# Editing a nanobody against a Rieske domain protein

The nanobody covers a patch of loops, a short helical stretch and adjoining strand residues on a Rieske domain-containing protein from Chloroflexota. All structures and binding outcomes here are computed predictions, and none has been measured.

Target sequence: MTTQTVTKGKAAAQTREAAAPAPAASSEAAVKPINRREFLYYIWGASIAVFLAQTTGAIIWFALPRFREGEFGGIFVVDPATVPAVGSAPVPNPTGKYWLSHTPNGLLALNMVCTHLGCLFKWVDANARFECPCHGSKFEEDGKYIEGPAPRSLDRFAVRVITSTGVVESDASGNPVKIDGAVRIEINTGKKIKGPSAGQA

Starting nanobody: EVQLVESGGGLVQPGGSLRLSCAASGRTSSIYAVGWFRQAPGQEREFVALIRLSVDRTDYSDSAKGRFTISRDNAKNTVYLQMNSLKPEDTGVYFCAARVLGSSGYDYWGQGTQVTVSS

Co-folded model of the target and the binder:
Amino acid sequence: MTTQTVTKGKAAAQTREAAAPAPAASSEAAVKPINRREFLYYIWGASIAVFLAQTTGAIIWFALPRFREGEFGGIFVVDPATVPAVGSAPVPNPTGKYWLSHTPNGLLALNMVCTHLGCLFKWVDANARFECPCHGSKFEEDGKYIEGPAPRSLDRFAVRVITSTGVVESDASGNPVKIDGAVRIEINTGKKIKGPSAGQA
Amino acid sequence: EVQLVESGGGLVQPGGSLRLSCAASGRTSSIYAVGWFRQAPGQEREFVALIRLSVDRTDYSDSAKGRFTISRDNAKNTVYLQMNSLKPEDTGVYFCAARVLGSSGYDYWGQGTQVTVSS
């Protein structure tokens, strides 16, 4: 192109397109300056935001499973009419992760998790006790430690017995609660009472 | 499959004694716990005593401790409740109940025997 006039016709058509996309040259010029440094800041900021969002989501996800179905705040309602007679085999509640045990001294909700390393133990009718299959820890129907590597008796959940005359609930030691005259029984799986230490005999 | 028959109830004066019997028949080898329960008129049935045959262990209610003794005679398939120092509040119908292997509760109940403590 020797002159503006020579490219003028084709360059007017192509130059018209180039002139019409004169913003394209502006776009090109806008891309060339120091935008690289701002682009890196946006990438780092976006990456950090994604990392924080994912990390926060993971933390929330791990924190949320504390509350399970059948409970508002981990409270399970037991109809007094469904409580087995004293001396019945303990009844498991897998959702609340407790054994409901009706001992001569009253009702207990025993944590289903062994106090040694967190295995799930079983009731063994022939021996009238709980037996943990992992390392052989054994507990009485009231959760009292018998033998094995467990460092303490079974933990229990707080029991609240509502009668027509008042409320009776677990003491600080988690002793069995009498259910005479109960109209409603509540098991608070959010309030765990540690079992007494195993005898170091 | 298991049948339980109570006997030994009756009228007795305060401070007296009675011995209740719970005779089991049928598939008695599957029984591994026997309990005594009582029911006064207008009251809920309440626990009195328990014997766990599998481990030869006994348990009592607070009202029964020191006064009542549960025992067994395996040769006769019979569980006894020796009731001493009887009080008027011990009046009621006494039931025996059995737990069998594979059951979570008391599946078999006797007909009941009346115990009356009054002057």
């Amino acid at each position: 192109m020797t002159t503006q006039t020579v490219t003028k016709g084709k360059a007017a058509a192509q130059t018209r397109e180039a002139a019409a996309p004169a913003p394209a040259a502006s776009s090109e010029a806008a891309v060339k300056p120091i935008n690289r440094r701002e682009f890196l800041y946006y990438i780092w900021g976006a990456s950090i935001a994604v990392f924080l969002a994912q990390t926060t989501g993971a933390i929330i996800w791990f924190a949320l499973p504390r509350f399970r179905e059948g409970e508002f705040g981990g409270i399970f309602v037991v109809d007094p009419a469904t409580v087995p007679a004293v001396g019945s085999a303990p009844v498991p509640n897998p959702t609340g992760k407790y054994w409901l045990s009706h001992t001569p001294n009253g009702l207990l909700a025993l944590n289903m998790v062994c106090t040694h390393l967190g295995c799930l133990f079983k009731w063994v009718d022939a021996n009238a006790r709980f037996e943990c299959p992992c390392h052989g820890s054994k507990f009485e129907e009231d959760g009292k430690y018998i033998e094995g590597p467990a460092p303490r008796s079974l933990d229990r959940f707080a029991v609240r017995v509502i009668t027509s005359t008042g409320v009776v609930e677990s003491d600080a030691s988690g002793n069995p609660v009498k259910i005479d005259g109960a109209v409603r029984i509540e098991i608070n799986t959010g309030k765990k009472i540690k079992g007494p230490s195993a005898g170091q005999a | 499959e298991v049948q339980l028959v109570e006997s030994g109830g009756g009228l007795v004066q305060p401070g007296g004694s009675l011995r209740l019997s719970c005779a089991a028949s049928g598939r008695t080898s599957s029984i591994y716990a026997v309990g005594w329960f009582r029911q006064a008129p207008g009251q809920e049935r309440e626990f009195v005593a328990l014997i766990r045959l599998s481990v030869d262990r006994t348990d009592y209610s607070d009202s029964a401790k020191g006064r009542f003794t549960i025992s067994r005679d395996n040769a006769k398939n019979t569980v006894y409740l020796q009731m001493n120092s009887l009080k008027p509040e011990d009046t009621g119908v006494y039931f025996c109940a059995a737990r069998v292997l594979g059951s979570s509760g008391y599946d078999y109940w006797g007909q009941g025997t009346q115990v009356t403590v009054s002057s």

Numbering is sequential along each chain, with no antibody scheme. At the start, the binder's CDR3 and framework meet the target's Ala85 to Ala89 loop, while CDR1 and CDR2 face target Asp125 to Ala128. Each candidate is made from the parent sequence, meaning the best design so far.

## A33T and S104M

Binder Ala33 in CDR1 has no steady target contact, while Ser104 in CDR3 forms a backbone-to-backbone hydrogen bond with target Ala89. With A33T and S104M, the binder ends up with better predicted binding, and both edits carry forward.

Met104 keeps the backbone bond and packs against target Ala89 and Val91, while Thr33 grazes target Gly87. Binder Leu50 and Tyr106 also gain packing against target Val86. Added nonpolar contact probably helps, though neither edit can be credited alone.

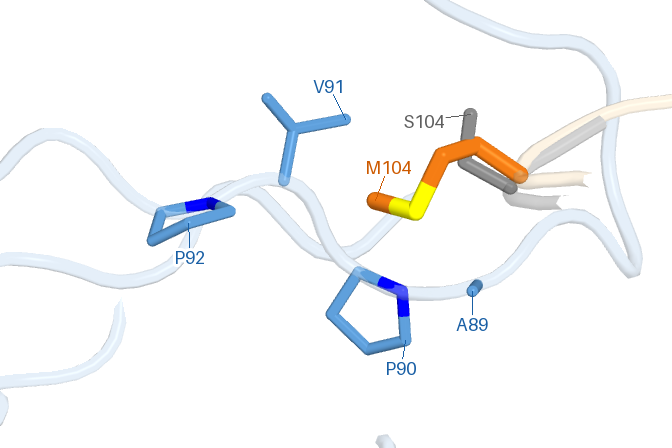
S104M beside target Ala89 and Val91, with the old side chain gray, the new one orange and target residues blue. Each close-up shows one of several predicted models, with close polar atoms joined by dashes; the discussion ignores those that don't recur across predictions.

## S54G and Y106R

Binder Ser54 in CDR2 lightly touches target Asp125 and Ala126. Tyr106 in CDR3 lies against target Ala85, Val86 and Gly87 and hydrogen-bonds to the Val86 backbone. The S54G and Y106R variant shows far poorer predicted binding and is dropped.

It cannot be placed reliably on the target. Replacing an aromatic ring with a charge beside a nonpolar loop is a plausible cause, but glycine may also loosen CDR2.

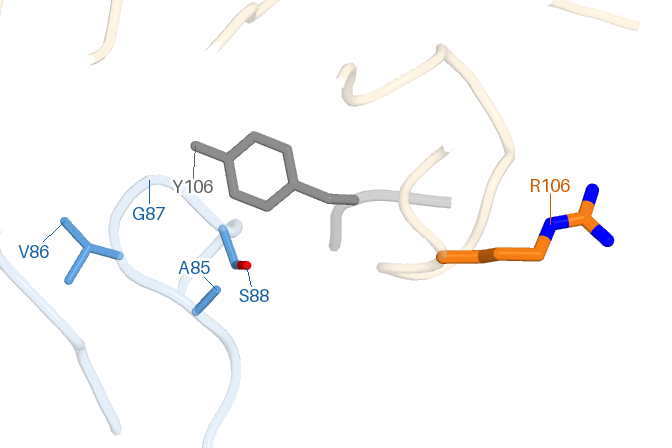
Y106R laid onto the parent's pose, beside target Ala85 to Ser88.

## G102L

Binder Gly102 in CDR3 makes no consistent target contact. Relative to the parent sequence, G102L is predicted to make a far poorer binder, so glycine stays.

Leu102 makes none either, so contacts do not explain the result. The loop may need a backbone shape that glycine adopts more easily.

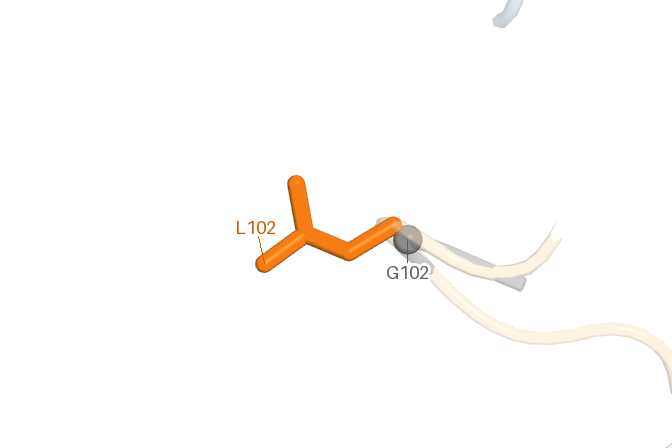
G102L, with no target residue close enough to be drawn.

## T33S and G105L

Binder Thr33 brushes target Gly87, and Gly105 in CDR3 brushes target Ser88. With T33S and G105L, predicted binding ends up far worse, and neither edit is kept.

Ser33 has no steady contact, while Leu105 packs against target Pro84. Binder Tyr32 and Leu101 gain contacts with target Asp125, but Leu50 loses its packing against target Val86. The bulky leucine may shift how the binder sits, although the lost threonine methyl could also matter.

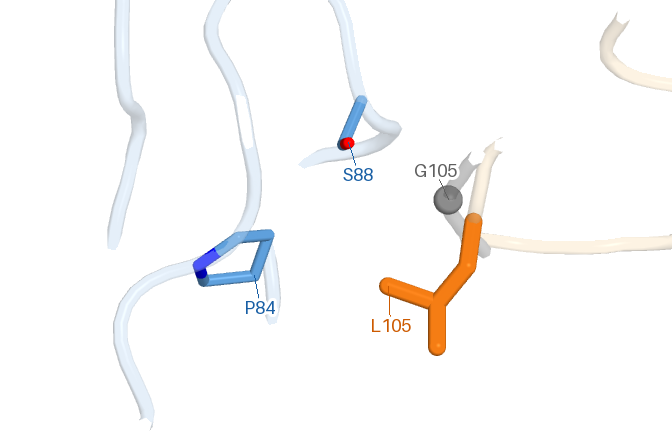
G105L beside target Pro84 and Ser88.

## Y32L

Binder Tyr32 in CDR1 rests against target Asp125 and Ala126. The Y32L variant shows better predicted binding and becomes the parent sequence.

Leu32 packs against Asp125 alone, so no added contact accounts for the gain. A smaller side chain may fit more easily beside this helical stretch.

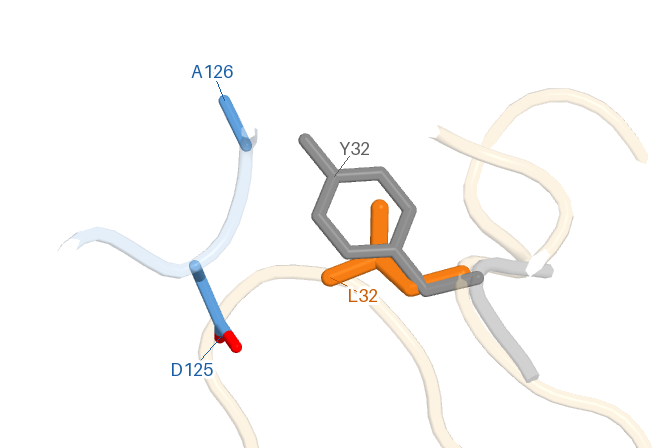
Y32L beside target Asp125 and Ala126.

## M104L and G105T

Binder Met104 packs against target Ala89 and Val91 and bonds to the Ala89 backbone, while Gly105 skims target Ser88. Relative to the parent sequence, M104L and G105T make a roughly equivalent binder in the prediction and are not adopted.

Leu104 preserves methionine's contacts, and Thr105 hydrogen-bonds to target Ser88. Binder Arg57 loses a salt bridge with target Glu141, so gain and loss may cancel.

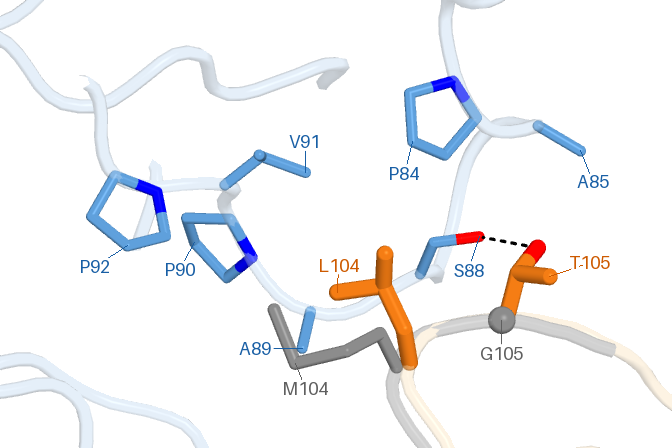
M104L and G105T beside target Pro84, Ser88, Ala89 and Val91.

## L32P

Binder Leu32 sits against target Asp125. With L32P, the binder ends up with worse predicted binding, and leucine remains.

Pro32 has no steady target contact. Binder Leu101 and Gly102 pick up contacts with Asp125, but Arg99 loses its hydrogen bond to the target Gly87 backbone. Proline restricts the backbone and lacks an amide hydrogen, so it may distort CDR1 and disturb neighboring CDR3.

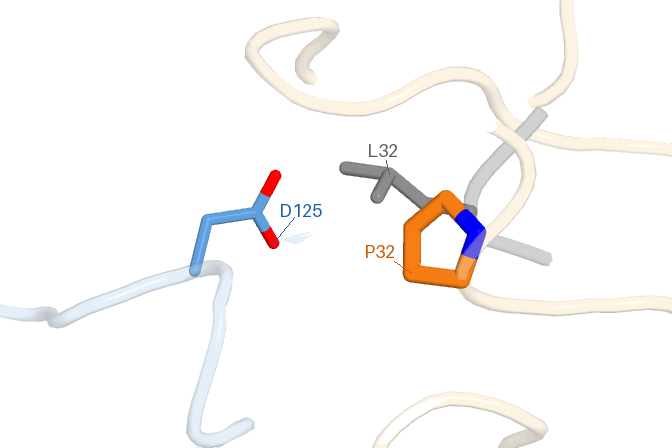
L32P beside target Asp125.

## R52L and Y106D

Binder Arg52 in CDR2 forms a salt bridge with target Glu141, and Tyr106 covers target Ala85 to Gly87. The R52L and Y106D variant shows far poorer computed binding and is discarded.

No dependable bound arrangement emerges. Leucine cannot pair with Glu141, and aspartate is costly to bury against a nonpolar loop. Either edit, or both, could be responsible.

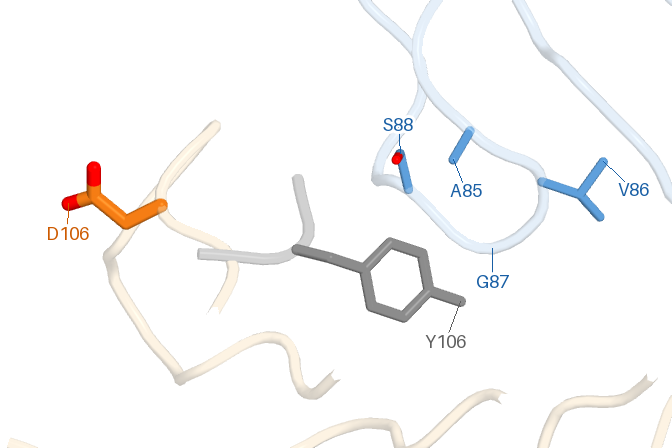
Y106D laid onto the parent's pose, beside target Ala85 to Ser88.

## L50I

Binder Leu50 in CDR2 packs against target Val86. Relative to the parent sequence, L50I leaves expected binding about the same, and leucine is retained.

Ile50 only grazes target Val86 and Gly87, and binder Arg57 loses its salt bridge to target Glu141. A similarly sized nonpolar residue seems adequate here despite looser contact.

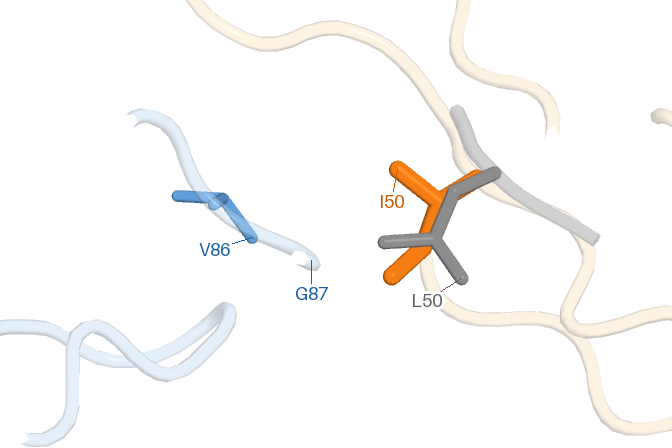
L50I beside target Val86 and Gly87.

## V55K

Binder Val55 in CDR2 leans on target Asn127. With V55K, modelled binding ends up worse, so the parent sequence stands.

Lys55 makes only slight contact with Asn127. Binder Arg57 gains a salt bridge with target Glu140, but Ser54 loses a hydrogen bond to the target Ala126 backbone. Compact valine probably seats this turn better than long, charged lysine.

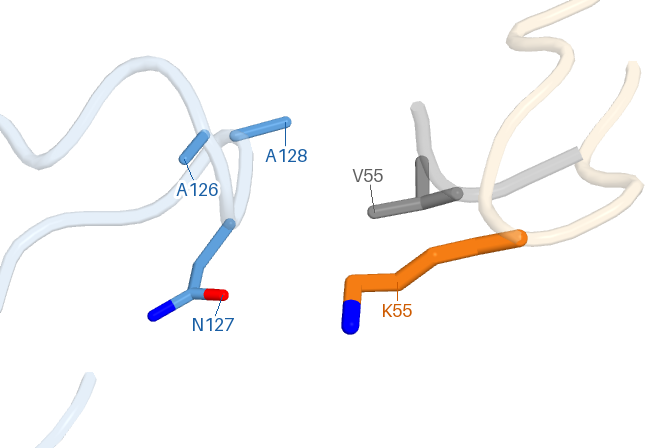
V55K beside target Ala126, Asn127 and Ala128.

## L32N and M104I

Binder Leu32 contacts target Asp125, while Met104 lies against target Ala89 and Val91. The L32N and M104I variant shows better predicted binding, and both edits enter the parent sequence.

Asn32 only brushes Asp125. Ile104 keeps the backbone bond to Ala89 but moves its packing to target Pro84. Binder Arg52 gains packing and a hydrogen bond at the target Gly87 backbone, and Leu101 settles against target Asp125. Branched isoleucine may favor the extended backbone that pairs with Ala89, but its effect cannot be separated from that of Asn32.

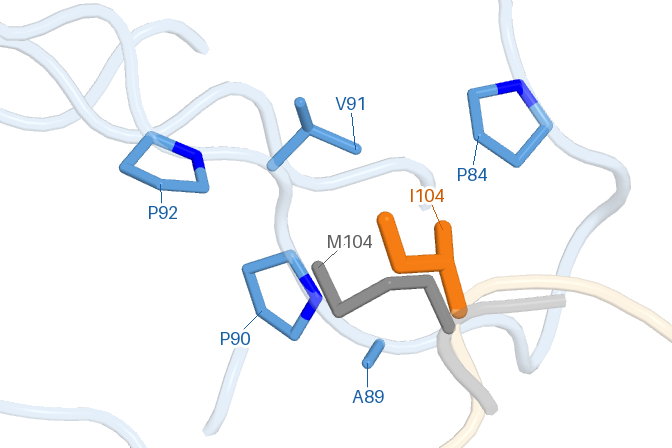
M104I beside target Pro84, Ala89 and Val91.

## R52Y

Binder Arg52 now touches target Gly87, bonds to its backbone and pairs with target Glu141. Relative to the parent sequence, R52Y is predicted to make a poorer binder and is left out.

Tyr52 trades these contacts for packing against target Ala128. Binder Asp59 now lies near the like-charged Glu141, and Arg99 loses its bond to Gly87. Arginine's positive charge probably suits this acidic spot better than a neutral ring.

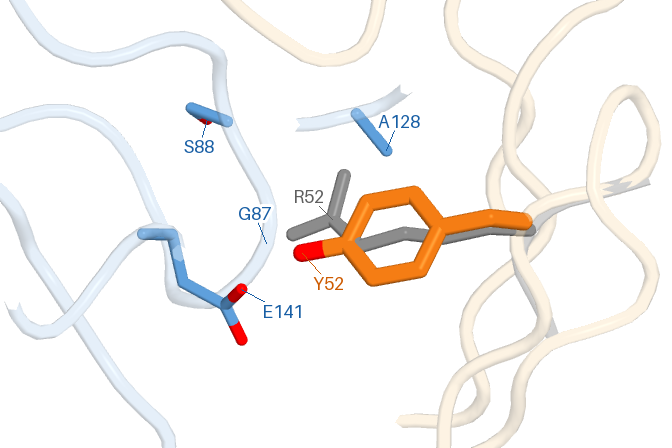
R52Y beside target Gly87, Ala128 and Glu141.

## L101R

Binder Leu101 in CDR3 rests on target Asp125 and Ala126. With L101R, predicted binding ends up about as before, and the edit is not carried forward.

Arg101 just reaches Asp125 and forms no salt bridge. Binder Asn32 gains a hydrogen bond to Asp125, while Val55, Arg57 and Arg99 each lose a contact. Placing an opposite charge nearby appears insufficient to bring a net gain.

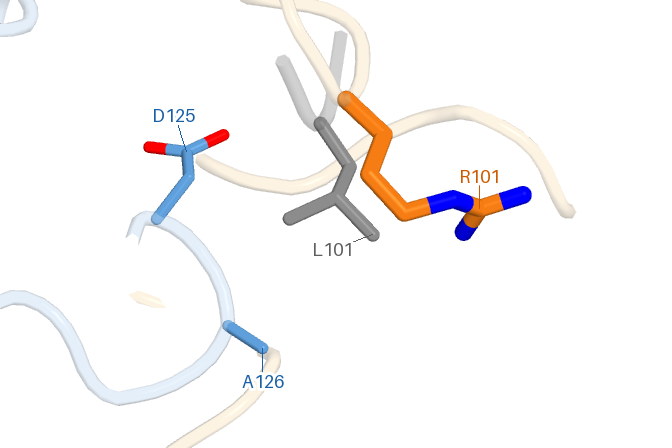
L101R beside target Asp125 and Ala126.

## R99A and L101Q

Binder Arg99 in CDR3 hydrogen-bonds to the target Gly87 backbone and forms a salt bridge with target Asp125, while Leu101 covers Asp125 and Ala126. The R99A and L101Q variant shows far poorer predicted binding and is set aside.

Ala99 has no steady contact, whereas Gln101 still packs against Asp125. Binder Ile104 swaps its backbone bond with target Ala89 for bonds to Ala85 and Ser88, and framework Phe37 loses its packing against Ala85. Removing the arginine that links both target patches is the likelier cause, though it is not tested alone.

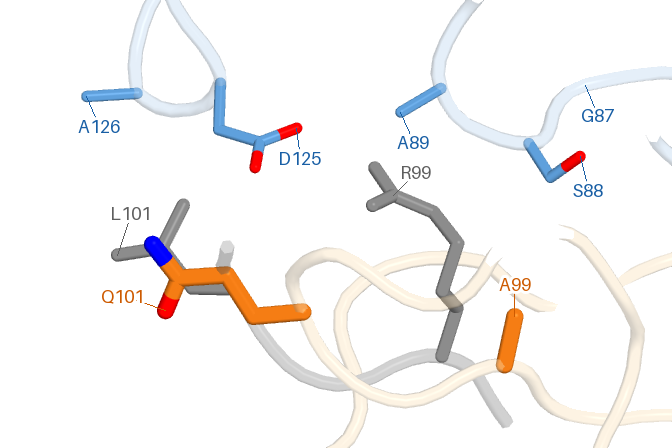
R99A and L101Q beside target Gly87, Asp125 and Ala126.

## L50Q

Binder Leu50 still lies against target Val86. Relative to the parent sequence, L50Q makes a poorer binder in the prediction and is not kept.

Gln50 touches target Val86 and Gly87 only lightly, and binder Arg99 and Tyr106 lose contacts with Gly87. Since isoleucine is tolerated with similarly light contact, the polar amide beside nonpolar Val86 is the more likely problem.

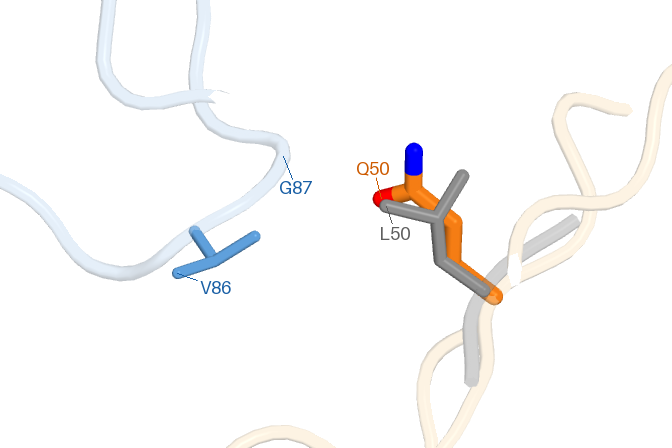
L50Q beside target Val86 and Gly87.

## The final design: Y32N, A33T and S104I

The best design overall is the candidate made by L32N and M104I, which also inherits A33T. It is predicted to bind far better than the start, with a confidently modelled interface.

Final sequence: EVQLVESGGGLVQPGGSLRLSCAASGRTSSINTVGWFRQAPGQEREFVALIRLSVDRTDYSDSAKGRFTISRDNAKNTVYLQMNSLKPEDTGVYFCAARVLGSIGYDYWGQGTQVTVSS

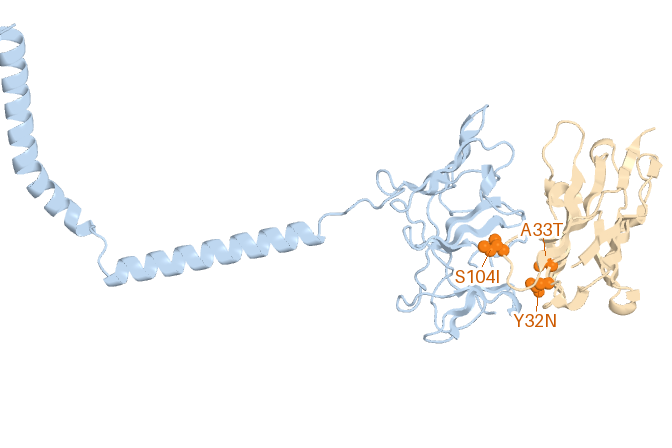
The final complex, with the target pale blue, the binder pale orange and the side chains changed by Y32N, A33T and S104I as orange spheres.

## What this target wants from a binder

Along the target's Pro84 to Ala89 loop, the predictions favor nonpolar packing combined with backbone hydrogen bonds. The binder supplies these through aromatic Phe37, Phe47 and Tyr106, leucine or isoleucine at 50, and a hydrophobic residue at 104 whose backbone pairs with target Ala89.

They also favor arginines at binder positions 52 and 99, which link the target's Gly87 backbone to Glu141 and Asp125 respectively. Near the target's helical stretch, compact Val55 and flexible Gly102 are preferred on the binder. Position 101 accepts leucine or arginine, and position 32 does well with leucine or, alongside Ile104, asparagine.

In the binder, the predictions argue against proline at 32, glutamine at 50, tyrosine at 52, lysine at 55 and leucine at 102. A charge at 106, leucine at 105 and loss of Arg99 also look risky, although that evidence comes only from paired edits.